User: The target is pyridoxamine 5-phosphate oxidase from Actinomycetes.

Target sequence: MALTLQERQEFLAQPHIGALAVAVGSDRAPLNVPIWYQYSPGGELWVTTGAESRKVRALEGAGRFSLMVQTVEPRVRYVTAEGAVLRIEPATEAMLHEMAARYLPADKVEPYLKFAESLGPQVAVFMRPEQWLSADMGAA

Starting nanobody, numbered sequentially along the chain: QVQLQESGGGLVQAGGSLRLSCVASGRSTSDDFMVWFRQAPGKERKFVAAILGTTPAYAESVKGRFTISRDNAKNTVHLQMNSLKPEDTAVYYCHSYNLLTLGDYWGKGTQVTVSS

This is the structural model for those sequences.
């Protein structure tokens, strides 16, 4: 069964691992990779990635992406959100901290942020969900 | 599901060197965020060095003296500790974290004691 809008937004707000999909050309399958993301219900979705990454080049070229999240326990569910890239901005230290704290235990945040310093400049890529797909397939 | 076993600790004089190893079993940890932590008596556990893929990161207190590396064929992470100081005395813990499954695992620790 499809989820309601509220259910889709609430599910996406939880720190699931996202599957990012973005077109890379007419003769190639989309770039499809796992990614961390941030989202609040009713708001924008954003991801962080290296400023010179293949992901950023694809996002700039396509101007759109989709992100799918899923669980297999306690319920089998997925939600996909798709929309236009609204903006790409330098990621602030606060944004990088927020993303790490969302996915990592507290004592892992510092070592991760220290590691991230060695990755070069990071950007945040923003999207507002325009199109949704979802299903709840019941208890696992 | 992952078991981590540290080795290589011991007693060493200041200025000396030790090489710690952390051997993982249960599955490959080549894609894990591997971290060495240390805990001195009466103190909180602190990050020492980390590696994801081939890219290392270090706490400021050990930068230039310690080197983290990994050997994926042996499912092992190493910490080469040079120019050891009494302040480096601690139990050193290996930690494995997978950024995509969010699973984490700790070793039991190995004691390093640096005498003056």
């Amino acid at each position: 069964m499809a989820l309601t809008l509220q259910e889709r937004q609430e599910f996406l707000a939880q720190p699931h691992i996202g599957a990012l999909a973005v077109a890379v050309g007419s003769d190639r399958a989309p770039l499809n990779v796992p990614i961390w993301y941030q989202y609040s219900p009713g708001g924008e979705l954003w991801v962080t990635t290296g400023a010179e990454s293949r992901k950023v080049r694809a996002l700039e070229g396509a101007g759109r992406f989709s992100l799918m999240v899923q669980t297999v326990e306690p319920r089998v569910r997925y939600v996909t959100a798709e929309g236009a890239v609204l903006r790409i901005e330098p990621a602030t230290e606060a944004m990088l901290h927020e993303m790490a704290a969302r996915y990592l235990p507290a004592d892992k945040v510092e070592p991760y942020l220290k590691f991230a310093e060695s990755l070069g400049p990071q950007v945040a890529v923003f999207m507002r969900p325009e199109q949704w797909l979802s299903a709840d397939m019941g208890a696992a | 599901q992952v078991q981590l076993q540290e080795s290589g600790g011991g007693l060493v004089q200041a200025g000396g060197s030790l090489r710690l190893s952390c051997v993982a079993s249960g599955r490959s940890t080549s894609d894990d965020f591997m971290v060495w932590f240390r805990q001195a008596p009466g103190k909180e556990r602190k990050f020492v060095a980390a590696i994801l893929g081939t890219t290392p990161a270090y706490a400021e207190s050990v930068k230039g003296r310690f080197t983290i590396s990994r050997d994926n064929a042996k499912n092992t992470v190493h910490l080469q500790m040079n120019s050891l100081k009494p302040e480096d005395t601690a139990v050193y813990y290996c930690h494995s974290y997978n950024l995509l499954t969010l699973g984490d695992y700790w070793g039991k620790g190995t004691q390093v004691t640096v005498s003056s």

Advisor: Every structure and every effect on binding here is a model's prediction, with nothing measured in the lab.

User: What does the first trial, L52→I in the binder's CDR2, do?

Advisor: It is predicted to destabilize the complex. L52 rests against F115 on a target helix, but with isoleucine the model cannot place the binder reliably, so there are no new contacts to interpret. Isoleucine branches closer to the backbone than leucine, which may fit poorly here. The starting sequence remains the working design.

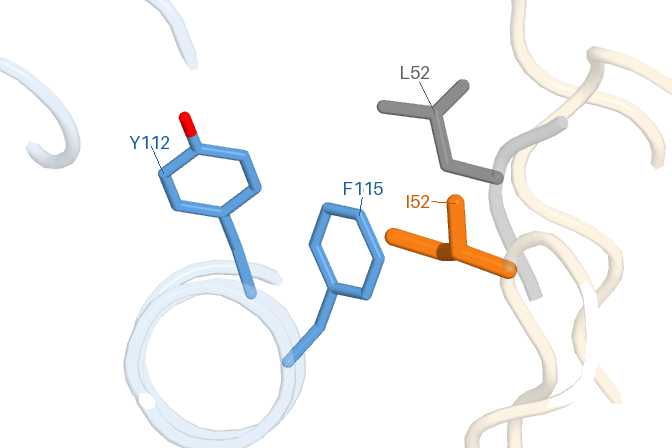
L52→I near target Y112 and F115, with the old side chain in gray, the new one in orange and target residues in blue. These views use one predicted model apiece and draw its polar contacts as dashes; the text follows the consensus of the predictions, so the two can differ.

User: And the same swap in CDR3, L102→I?

Advisor: The calculation disfavors it. L102 lies against target I17 and Y103, whereas isoleucine makes no lasting contact. Target K108 also loses its hydrogen bond from binder H95 and its contact with binder W106. This site seems to depend on shape and reach as well as hydrophobicity, and leucine stays.

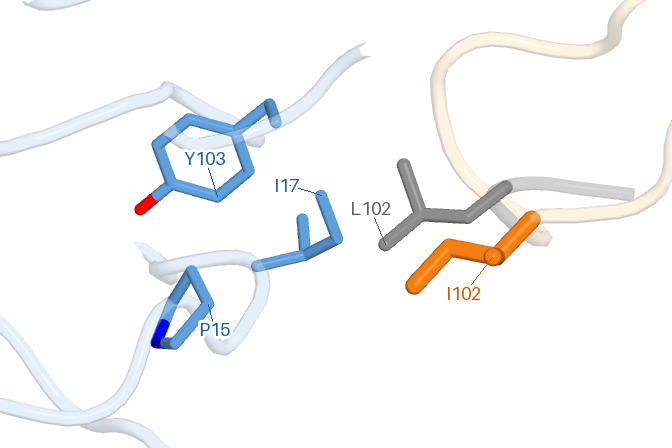
L102→I near target P15, I17 and Y103.

User: What about Y58→Q in CDR2?

Advisor: It is predicted to be harmless, with no real gain. Tyrosine and glutamine both only graze target K114, so the aromatic ring probably contributes little to the interface. The working design keeps Y58.

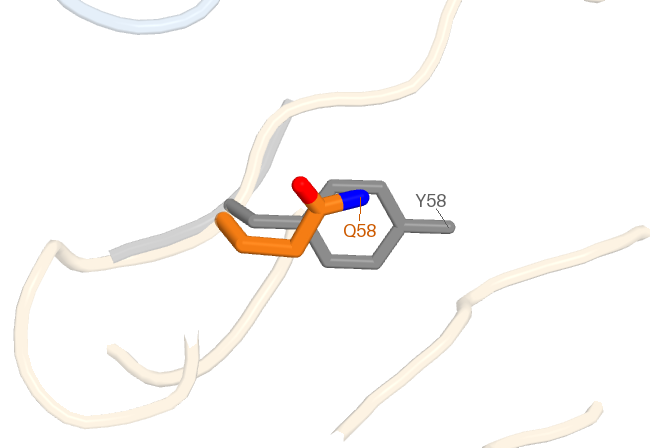
Y58→Q, with no target residue close enough to show.

User: How does T55→S fare in that loop?

Advisor: The calculation is indifferent to it. Serine meets target F115 as threonine does, suggesting that threonine's methyl group is dispensable. Framework F47 loses touch with target E110 at no evident cost. The mutation is not carried forward.

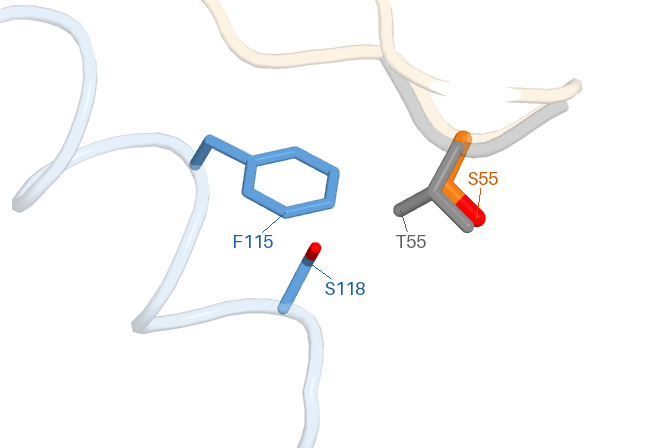
T55→S near target F115 and S118.

User: What happens with L99→I in CDR3?

Advisor: This one is predicted to be harmful. L99 sits against target W36 and hydrogen-bonds to it through the binder backbone. With isoleucine, no trustworthy arrangement of the complex emerges. Branching next to that backbone might disturb the local geometry, though no contacts are available to confirm it. Leucine stays.

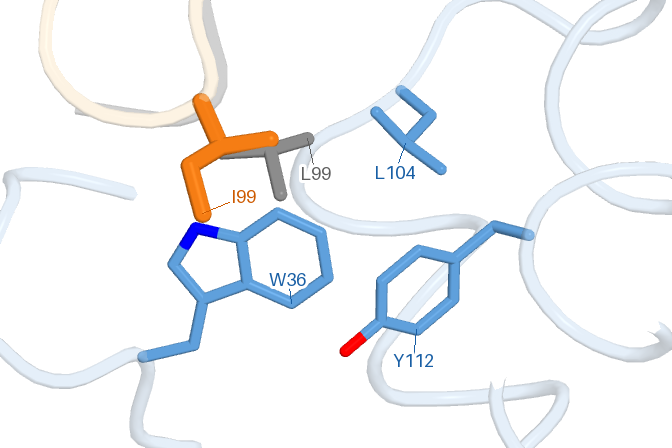
L99→I near target W36, L104 and Y112.

User: The next trial pairs CDR1 and CDR3 mutations, V35→I/G103→E. What is the result?

Advisor: The pair is favored by the calculation and enters the working design. Binder I35 keeps valine's contact with target P111, offering a little more nonpolar surface to the proline ring. Binder position 103 has no persistent contact as either glycine or glutamate.

Elsewhere, binder Y97 gains contact with target K108 but loses its hydrogen bond to the backbone of target Y103. Binder L99 loses its backbone hydrogen bond to target W36, and binder W106 leaves K108. These shifts do not clearly explain the gain, and neither mutation can be credited alone.

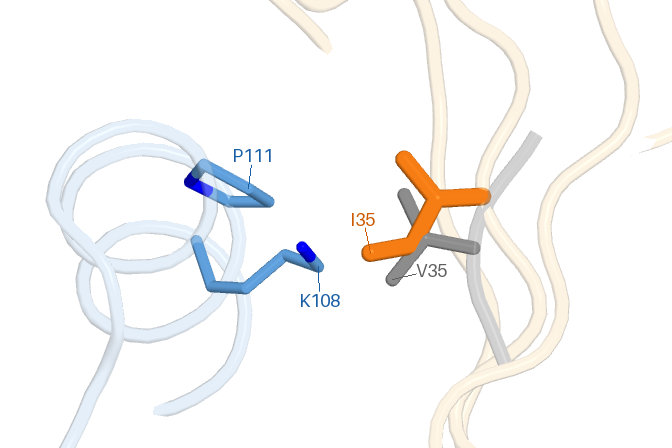
V35→I near target K108 and P111.

User: Does T29→V in CDR1 change anything?

Advisor: It is predicted to be neutral. Neither residue settles against the target, so replacing a hydroxyl with a methyl has no obvious way to affect the interface. T29 is retained.

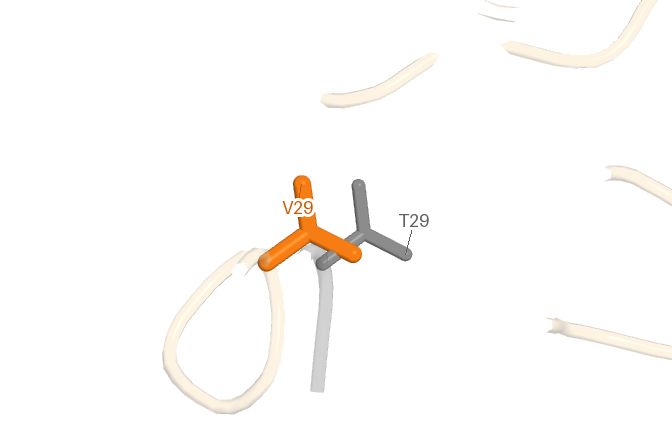
T29→V, with no target residue close enough to show.

User: And T101→S in CDR3?

Advisor: Predicted stability stays about the same. Although this position lies within a loop that meets the target, neither threonine nor serine makes a consistent contact itself. The working design is unchanged.

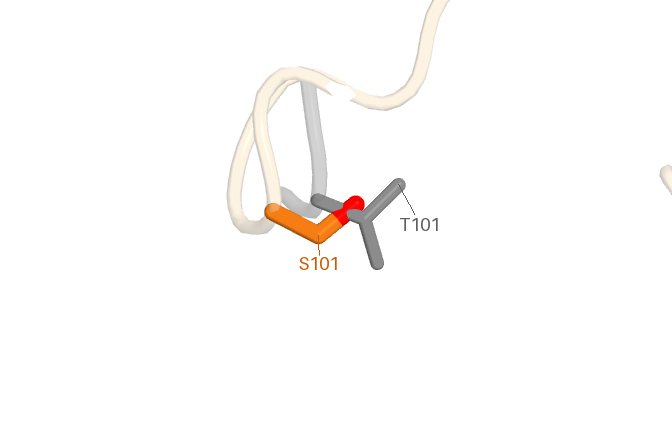
T101→S, with no target residue close enough to show.

User: What does L99→G do?

Advisor: It is predicted to destabilize the complex severely. In the working design, L99 only brushes target L104 and Y112, and glycine loses even that. Binder K63 also ends up near target K114, bringing positive charges together.

The loss is larger than those light contacts would suggest. Since isoleucine is disfavored too, leucine's particular shape may help hold CDR3 in position, while glycine may leave the loop too flexible. L99 stays.

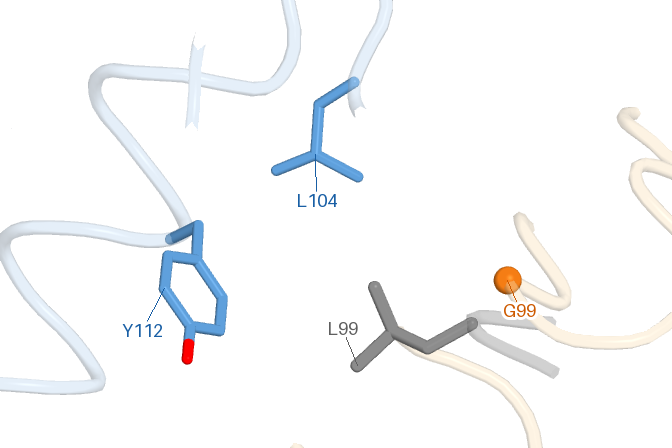
L99→G near target L104 and Y112.

User: How about Y97→L, also in CDR3?

Advisor: That mutation is predicted to be helpful, and it joins the working design. Tyrosine touches target L104, P105 and K108, while leucine keeps only K108. Other binder residues gain, however: F37 meets K108, L102 meets target I17, and the L99 backbone recovers its hydrogen bond to target W36. A smaller side chain may let its neighbors seat better while still covering the nonpolar stem of the lysine.

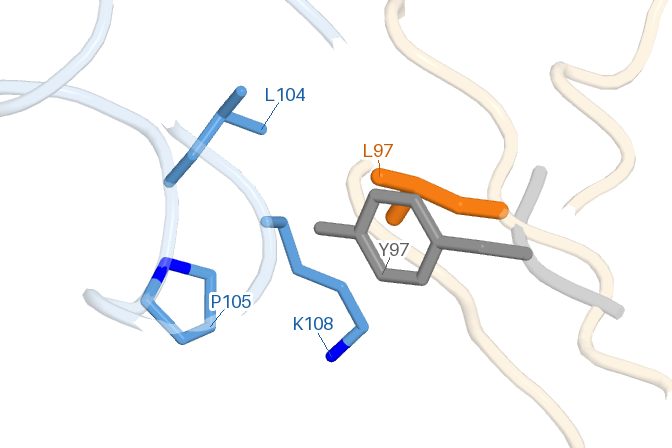
Y97→L near target L104, P105 and K108.

User: What comes of A57→Q in CDR2?

Advisor: The calculation strongly disfavors it. Alanine nestles against target K114 and F115. Glutamine keeps those contacts and adds a hydrogen bond to the K114 backbone, and binder F37 picks up target D107. But binder F33 loses target F115, I35 loses target P111, and F37 loses target K108.

The longer side chain probably wedges the binder away from the helix, costing more in nonpolar contact than the hydrogen bond returns. Alanine stays.

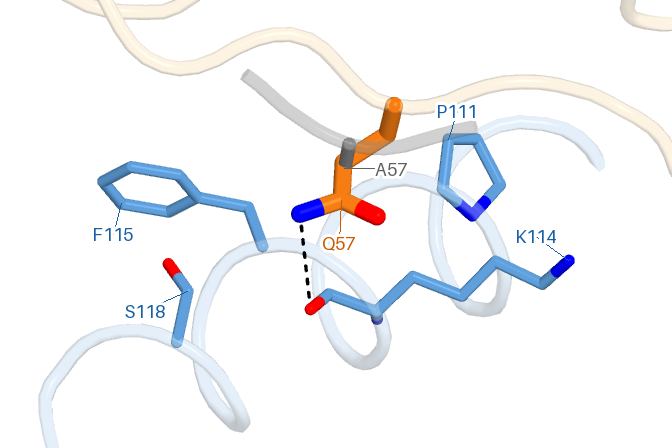
A57→Q near target P111, K114, F115 and S118.

User: What about I35→V/G53→D, in CDR1 and CDR2?

Advisor: Together they are predicted to be harmful, so neither is kept. The restored valine still touches target P111, and binder F37 now does too. Position 53 has no stable contact before or after. A salt bridge that the working design makes between binder D104 and target K108 disappears.

The cost could come from the smaller side chain at 35, or from replacing a flexible glycine with a charged residue. Because both change together, this trial does not isolate the value of I35.

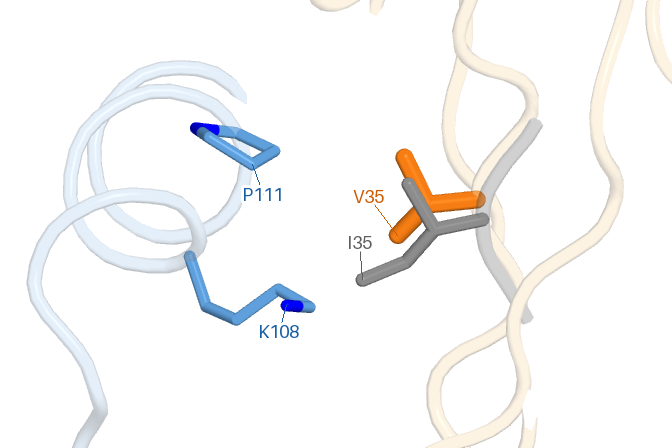
I35→V near target K108 and P111.

User: How does L102→F in CDR3 turn out?

Advisor: It is predicted to stabilize the complex and becomes part of the working design. Leucine at this stage touches only target I17, whereas phenylalanine spans target I17, Y103 and L104. Binder L100 also gains I17. Over in CDR2, T55 meets target S118, and the P56 backbone hydrogen-bonds to that serine.

The gain comes despite losing the salt bridge from binder D104 to target K108. The broad ring plausibly fills a hydrophobic patch that leucine covers only partly and isoleucine fails to reach.

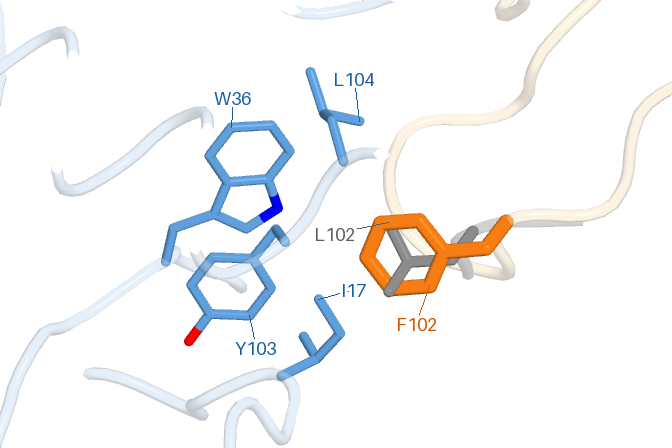
L102→F near target I17, W36, Y103 and L104.

User: And an aromatic residue nearby, L100→Y?

Advisor: The calculation finds little to choose between them. Tyrosine lies against target I17 and P34 just as leucine does, so the site appears to have room for a ring without rewarding it. The working design keeps L100.

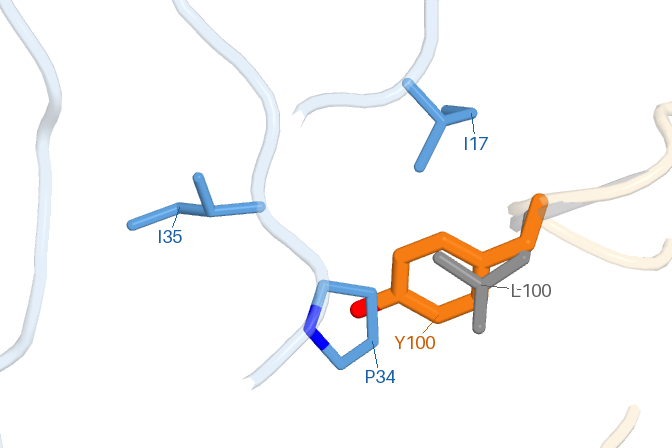
L100→Y near target I17, P34 and I35.

User: What does L97→I do?

Advisor: It is predicted to be harmless but no improvement. Isoleucine preserves the contact with target K108. Binder F102 gains target W36, while binder F37 loses K108. Unlike positions 52, 99 and 102, this site seems to accept either branching pattern. L97 is retained.

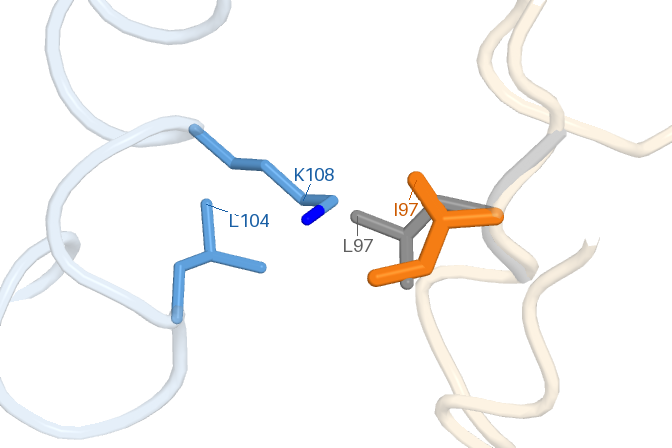
L97→I near target L104 and K108.

User: Which design is best overall?

Advisor: The working design carrying V35→I/Y97→L/L102→F/G103→E. The calculation favors it by a wide margin over the start and models its interface with confidence.

Its sequence is: QVQLQESGGGLVQAGGSLRLSCVASGRSTSDDFMIWFRQAPGKERKFVAAILGTTPAYAESVKGRFTISRDNAKNTVHLQMNSLKPEDTAVYYCHSLNLLTFEDYWGKGTQVTVSS

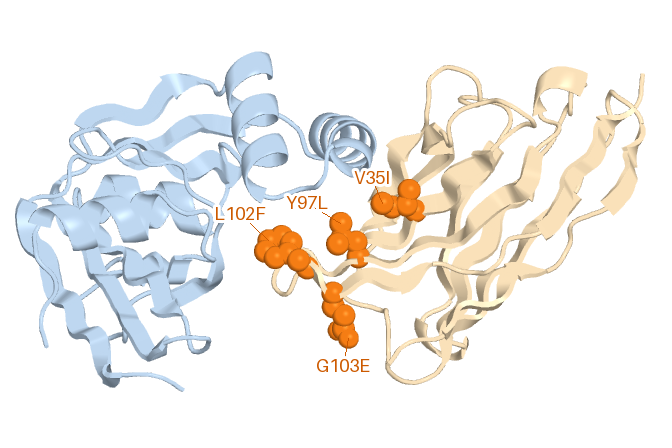
The whole final complex, with the target in pale blue, the binder in pale orange and side chains that differ from the start as orange spheres.

User: What does this target want from a binder?

Advisor: The predictions favor close nonpolar contact along the target's helical surface from K108 to L119. Binder F33 covers P111, Y112 and F115, I35 meets P111, and F47 lies across E110, P111 and K114. L52, T55 and A57 gather around F115. Position 52 prefers leucine to isoleucine, 55 accepts threonine or serine, and 57 appears to need a small side chain.

Polar contacts complement this surface: binder E60 forms a salt bridge with target K114, H95 hydrogen-bonds to K108, and the P56 backbone bonds to S118. Like several of the framework contacts, these are seen in the models but not tested by direct mutation.

In CDR3, the predictions favor leucine or isoleucine at 97, joining binder F37 against target K108, and leucine at 99 against target W36 and Y112. Position 100 takes leucine or tyrosine over target I17 and P34, and 102 does best with phenylalanine across target I17, Y103 and L104. I35 and E103 are supported only as a pair, while the swaps tried at 29, 58 and 101 make little difference.

The predictions argue against isoleucine at 52, 99 or 102, against the I35→V/G53→D combination, and most strongly against glycine at 99 or glutamine at 57, where a new hydrogen bond comes at the expense of the surrounding fit.